Student: The target is a type II toxin-antitoxin system VapC family toxin from Microbacterium.

Target sequence: MRILYIDTSALIKRVVAEDESDSLADALRLAVDDAATLMTSRLAEVEVSRALRSRFDGDAADHAVPDALSGVGVAPITDVVLAFARTLEPPVVRTRDAIHLATAIALGAHEVWTYDDRFAEGARRAGIAVQMHGRRRHE

Starting minibinder: MEEAFERIEEILFEVVENPGEGLDGFADQVVEIIRENGLPFKEVQQFMFRFLTKYADRLSFALIERLFYLRKQVYEKLKKINPNANYGYSSQ

Predicted starting complex, target first:
């Protein structure tokens, strides 16, 4: 069974149309069809909510947050996650990245889906495959 | 192997039950089991997370942190033995 960790940068693209959003939506459909387990952190729940409430108002805001998290399990921020996050070293400098990475590792995530280069580097260092669906090579 | 992970679990219990004892001897024992059985470090790390998840509500934060220091010492000792190995992606 595949566990896919979806971070805040990817969750937001589900409800804010950006260049990669179509590719991400296609990848999510395929992952669900493959019975993958989609996971994120309660930290992402906070980050998504704050980011989307600053962008949407009224009924749109009420629907955007749950839409971003739809079909994605939310892992608690436990003492285990916090203790591990305290021990993470460069390139994991930001507290938010440390908590996300510690959560992904604790879950045994097979892949991390993100568009944040700093988080991606930390995940690669930890031996987790990184996917940036729709990201183009520059030629 | 499952027998190797049972031995590791016994060491994890001893680390928890003997909080005043230094970690170096425990780390040596875990390293020996890893090398004897060809265990990927990534799998040992995940086992430690499963152990912590199972017992976290009965462990103080200090004891949880102590197990992460054990993990770090095991990793560092493995890197000293074979600095060119990628302990994150062993395929055995």

Tutor: Every structure and outcome here is a prediction, and none comes from a binding measurement.

Student: What does Lys42Ser + Glu65Trp do to the starting binder?

Tutor: It ranks lower. Originally, Lys42 in binder helix 3 hydrogen-bonds to the backbone of target Gly127, and Glu65 in helix 4 forms a salt bridge with target Arg86. Serine probably lacks the reach, and tryptophan lacks the charge, but this candidate cannot be placed reliably on the target.

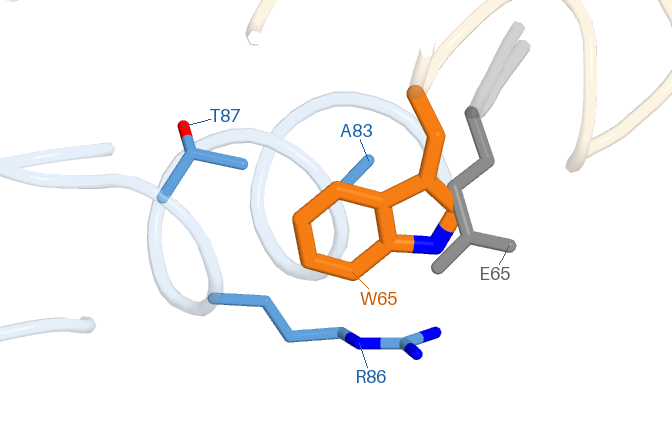
Glu65Trp, with the old side chain in gray, the new one in orange, and target Ala83, Arg86 and Thr87 in blue. Each close-up shows one of several predicted models, with close polar atoms joined by dashes; the discussion ignores those that don't recur across predictions.

Student: How about Lys42Arg + Phe49Thr?

Tutor: Predicted affinity falls, and the new contacts are uncertain. Phe49 in binder helix 3 lies against target Val80, Phe84, Ile105 and Ala106. Small, polar threonine would cover less of that hydrophobic patch, though arginine might also disturb the backbone bond made by binder Lys42.

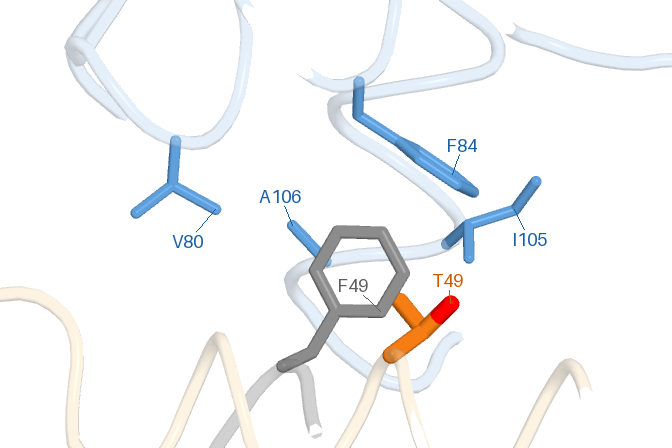
Phe49Thr beside target Val80, Phe84, Ile105 and Ala106.

Student: And Leu52Ala + Ser91Asn?

Tutor: This ranks far higher and becomes the current lead. Leu52 in binder helix 3 rests against target Val80, which alanine only grazes. Binder loop position 91 has no stable contact before or after, and the salt bridge from binder Lys72 to target Glu89 disappears. These contacts do not explain the gain.

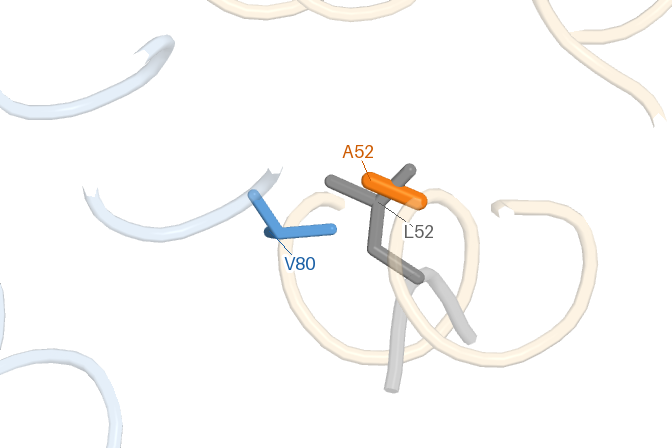
Leu52Ala next to target Val80.

Student: With those two kept, what comes of Gln45Arg + Ser90Pro?

Tutor: A large fall in predicted affinity. Gln45 in binder helix 3 leans on target Phe84, while Ser90 in the binder loop brushes target Gly127. Arginine adds length and charge, and proline restricts the backbone, but without a dependable model of the complex, the cause stays open.

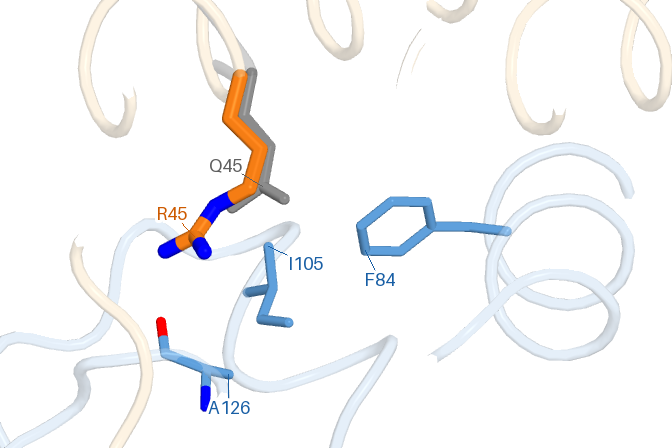
Gln45Arg, overlaid on the earlier design's pose, with target Phe84, Ile105 and Ala126.

Student: Where does Ala52Met + Glu65Val rank?

Tutor: Far lower, with no clear binding arrangement. Valine cannot keep the salt bridge to target Arg86, and methionine puts bulk back where alanine lightly touches target Val80. Either could contribute.

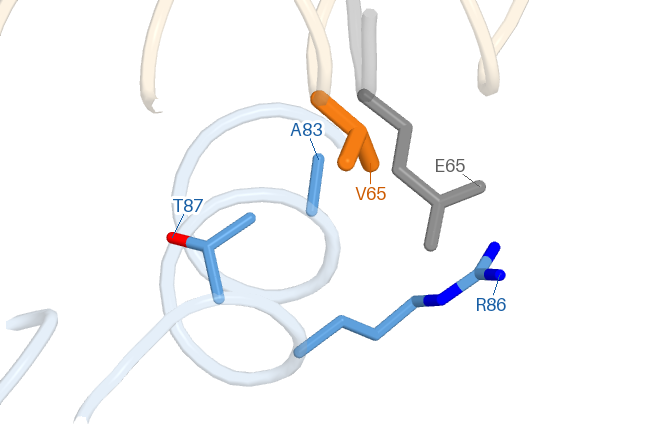
Glu65Val near target Ala83, Arg86 and Thr87.

Student: What about Lys72Phe + Glu76Asp, both in binder helix 4?

Tutor: That candidate ranks lower. Lysine skims target Thr87 and Glu89, whereas phenylalanine presses against that glutamate, plausibly a poor partner for a nonpolar ring. Binder position 76 makes no lasting contact either way. Binder Tyr89 gains a contact with target Ala126, which evidently is not enough.

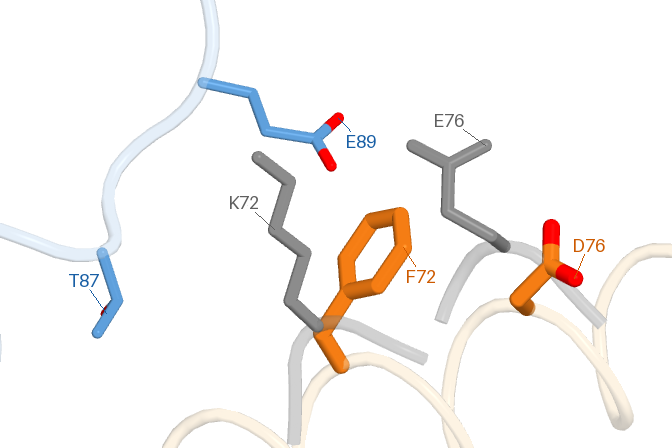
Lys72Phe + Glu76Asp with target Thr87 and Glu89.

Student: How does Gln46Asn + Phe49Ala + Phe61Ile + Phe68Leu fare?

Tutor: Predicted affinity falls steeply, and the binder's placement is unresolved. In helix 4 of the current lead, Phe61 contacts target Asp79, Leu82, Ala83 and Arg86, while Phe68 covers target Val80, Ala83, Phe84 and Thr87. Removing these rings along with Phe49 probably hollows out the interface. Asparagine may also be too short for binder Gln46's hydrogen bond to the target Ile105 backbone.

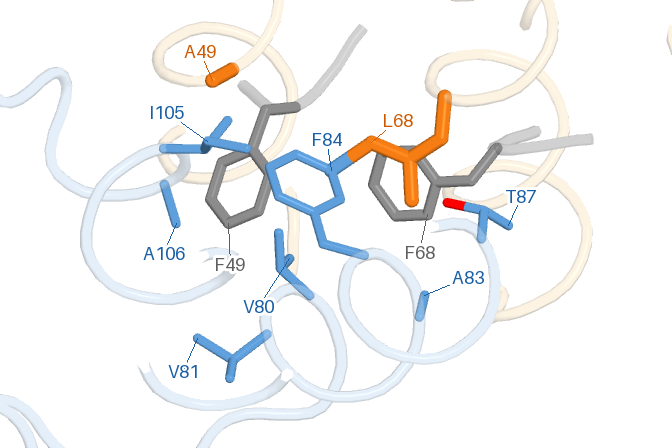
Phe49Ala + Phe68Leu among target residues including Val80, Ala83, Phe84 and Ile105.

Student: And Ala52Glu + Phe68His?

Tutor: It ranks much lower and yields no trustworthy pose. Both binder positions border target Val80, so a charge and a more polar ring may be ill suited to this greasy surface.

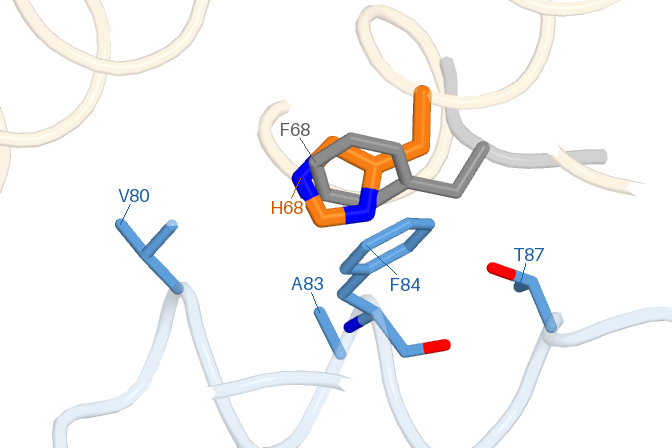
Phe68His facing target Val80, Ala83, Phe84 and Thr87.

Student: What happens with Gln45Asp + Gln46His?

Tutor: Predicted affinity falls sharply. These binder glutamines supply packing against target Phe84 and the bond to the target Ile105 backbone, respectively. Short, charged aspartate and a rigid histidine ring may be unable to fill those roles, though their own contacts cannot be assigned.

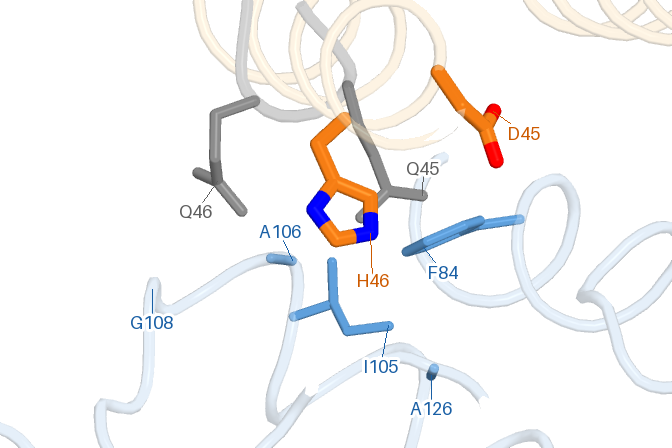
Gln45Asp + Gln46His near target Phe84, Ile105 and Ala126.

Student: How about Ile64Leu + Glu65Tyr + Phe68Lys + Arg71Gln?

Tutor: This ranks far below the current lead, with no convincing fit. In binder helix 4, Ile64 meets target Val80 and Ala83, while Arg71 lies on target Phe84 and pairs with target Glu89. The mutations remove the charges that pair with target Arg86 and Glu89, and bring lysine to a hydrophobic patch, all plausible costs.

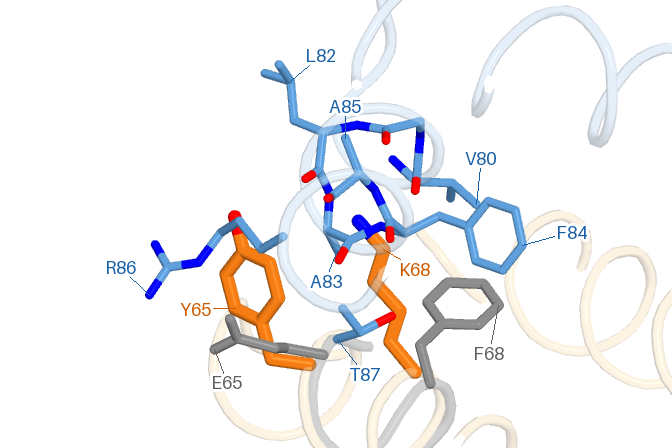
Glu65Tyr + Phe68Lys, overlaid on the earlier design's pose, along target Val80 through Thr87.

Student: What does Ala56Glu + Ile64Leu + Arg71Ser + Ser90Pro do?

Tutor: Predicted affinity rises, and all four enter the current lead. In a binder loop, Ala56 only grazes target Val80, but glutamate nestles against target Asp79 and Val80 and hydrogen-bonds to their backbone, despite the aspartate's like charge. Binder Leu64 keeps target Val80 and trades Ala83 for Asp79. Binder Pro90 settles against target Leu88, Leu101 and Ala126, a nonpolar surface that should suit its ring. Ser71 gives up the arginine's contacts, while binder Lys72 regains its salt bridge to target Glu89. Leu64 and Pro90 also appear in lower-ranking candidates, so context seems to matter.

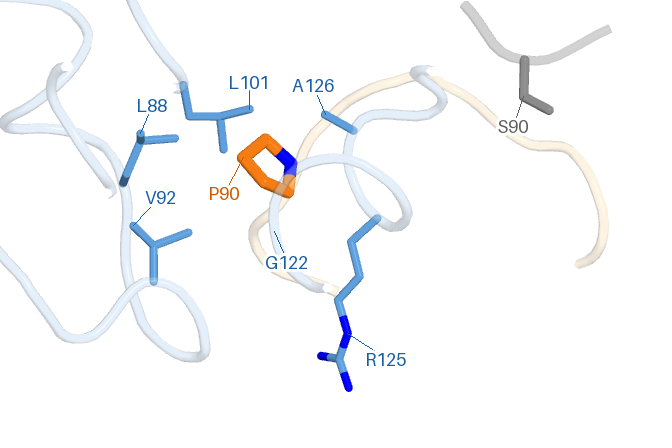
Ser90Pro, with the old binder overlaid on the new pose, near target Leu88, Leu101 and Ala126.

Student: From there, what about Glu56Phe + Phe68Met?

Tutor: It ranks far lower, and its geometry is uncertain. Phenylalanine's side chain cannot reproduce the hydrogen bonds to target Asp79 and Val80. Methionine is hydrophobic, but may cover target Val80, Ala83 and Phe84 less well than a flat ring.

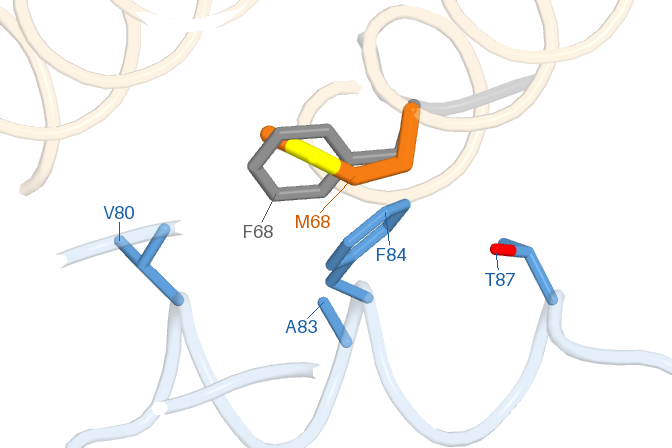
Phe68Met beside target Val80, Ala83, Phe84 and Thr87.

Student: And Leu64Val + Pro90Trp?

Tutor: Predicted affinity falls a long way. Valine touches target Ala83 instead of Asp79 and Val80, and binder Glu56 loses its packing against target Asp79. Tryptophan leaves the proline's site and only skims target Ile128 and Ala129, suggesting that it does not fit there.

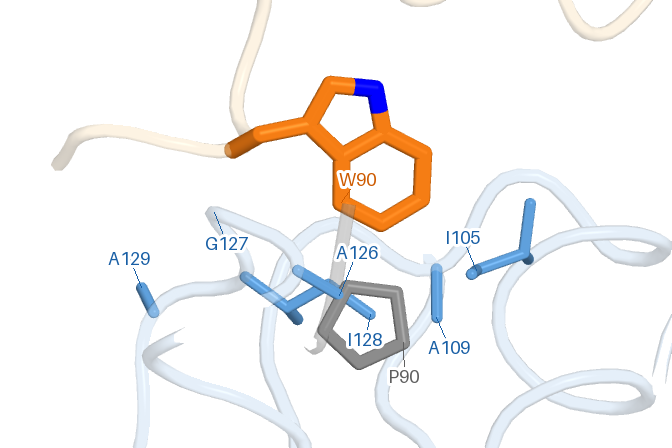
Pro90Trp, with the old binder overlaid on the new pose, near target Ala126, Ile128 and Ala129.

Student: Where does Glu56Gln + Phe68Tyr rank?

Tutor: Much lower. Glutamine keeps the backbone hydrogen bonds, but the binder shifts, and tyrosine sits against target Phe84, Thr87 and Ile105, away from Val80 and Ala83. Binder Gln46 loses its backbone bond, and binder Phe49 and Ala52 lose target Val80, although binder Lys42 picks up target Ala109 and His110. Accommodating the added hydroxyl may drive the shift.

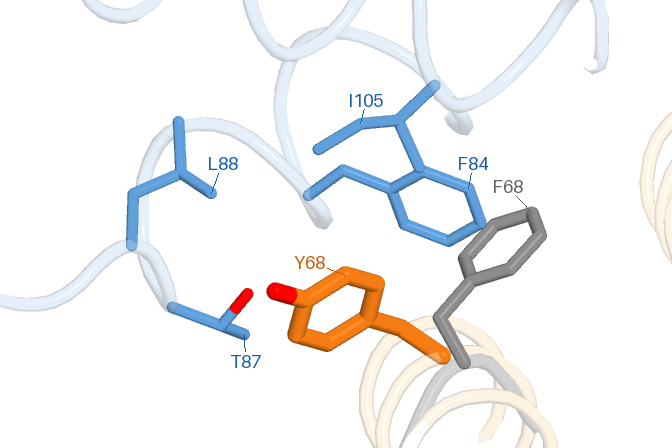
Phe68Tyr, with the old binder overlaid on the new pose, beside target Phe84, Thr87, Leu88 and Ile105.

Student: What comes of Phe61Arg + Glu65Asp + Pro90Phe + Asn91Thr?

Tutor: Predicted affinity falls heavily. Arginine replaces binder Phe61's broad packing with a contact to target Arg86 alone, where like charges probably repel. Aspartate preserves the salt bridge to that residue. Binder Phe90 meets target Phe84 and Leu88 and bonds backbone to backbone with target Arg125, but gives up target Leu101 and Ala126. Threonine loses the contact that binder Asn91 now makes with target Leu88.

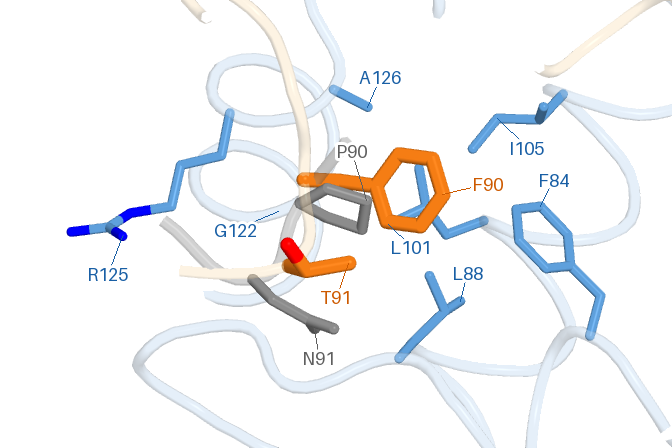
Pro90Phe + Asn91Thr near target Phe84, Leu88, Arg125 and Ala126.

Student: How does Gln45Arg + Ser71Leu fare?

Tutor: It ranks far higher and becomes the current lead. Where binder Gln45 only brushes target Phe84 and Ile105, arginine lies along Ile105 and hydrogen-bonds to the target Ala126 backbone, apparently using both its hydrocarbon stem and its polar tip. Leucine adds a light touch on target Phe84. Binder Tyr89 gains target Leu88, while binder Glu65 loses packing against target Ala83 and Arg86 but keeps its salt bridge. Neither mutation is tested alone, and the earlier fall with Gln45Arg suggests that its value depends on the surrounding sequence.

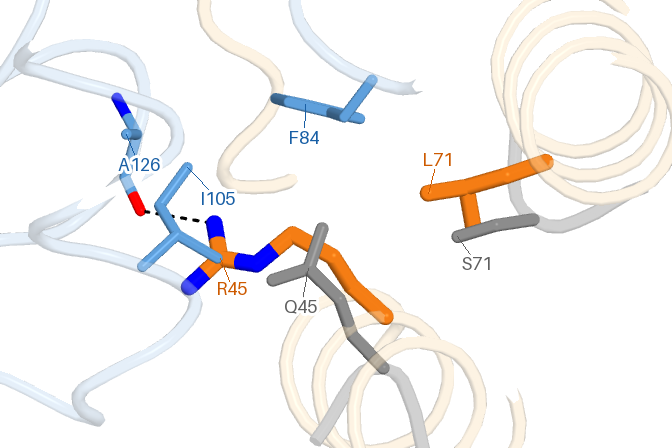
Gln45Arg + Ser71Leu with target Phe84, Ile105 and Ala126.

Student: Which design is best overall?

Tutor: That one, which ranks far above the start and has a confidently predicted interface. It carries Gln45Arg + Leu52Ala + Ala56Glu + Ile64Leu + Arg71Leu + Ser90Pro + Ser91Asn.

Final sequence: MEEAFERIEEILFEVVENPGEGLDGFADQVVEIIRENGLPFKEVRQFMFRFATKYEDRLSFALLERLFYLLKQVYEKLKKINPNANYGYPNQ

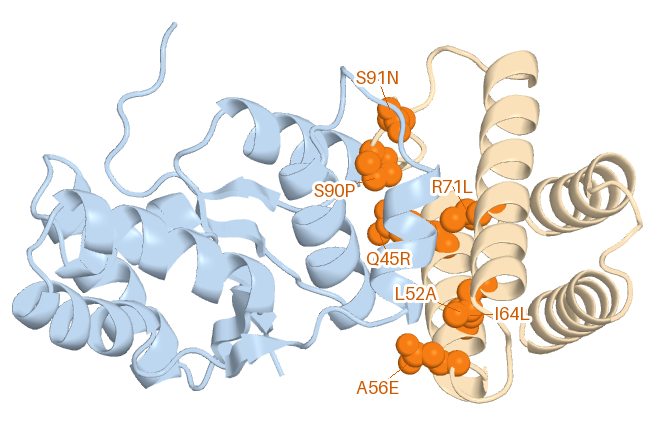
The final complex, with the target pale blue, the binder pale orange, and side chains that differ from the start as orange spheres.

Student: So what does this target want from a binder?

Tutor: The predictions favor an aromatic center, with binder Phe49, Phe61 and Phe68 covering the target surface around Val80, Ala83, Phe84 and Ile105. Beside it, they favor a small alanine at binder position 52 and leucine at 64. In the binder loop, Tyr89, compact Pro90 and Asn91 gather around target Leu88.

Around the rim, the favored side chains are long and polar enough to reach exposed backbone: binder Lys42 to target Gly127, Arg45 to target Ala126, Gln46 to target Ile105, and Glu56 to target Asp79 and Val80. Binder Glu65 and Lys72 complement the charges of target Arg86 and Glu89.

Because the mutations come in groups, these preferences are inferences. Still, the predictions argue against replacing the binder's central phenylalanines, even with tyrosine at 68, removing the charge at 65 or 72, putting a bulky aromatic at 90, or placing a positive charge against target Arg86.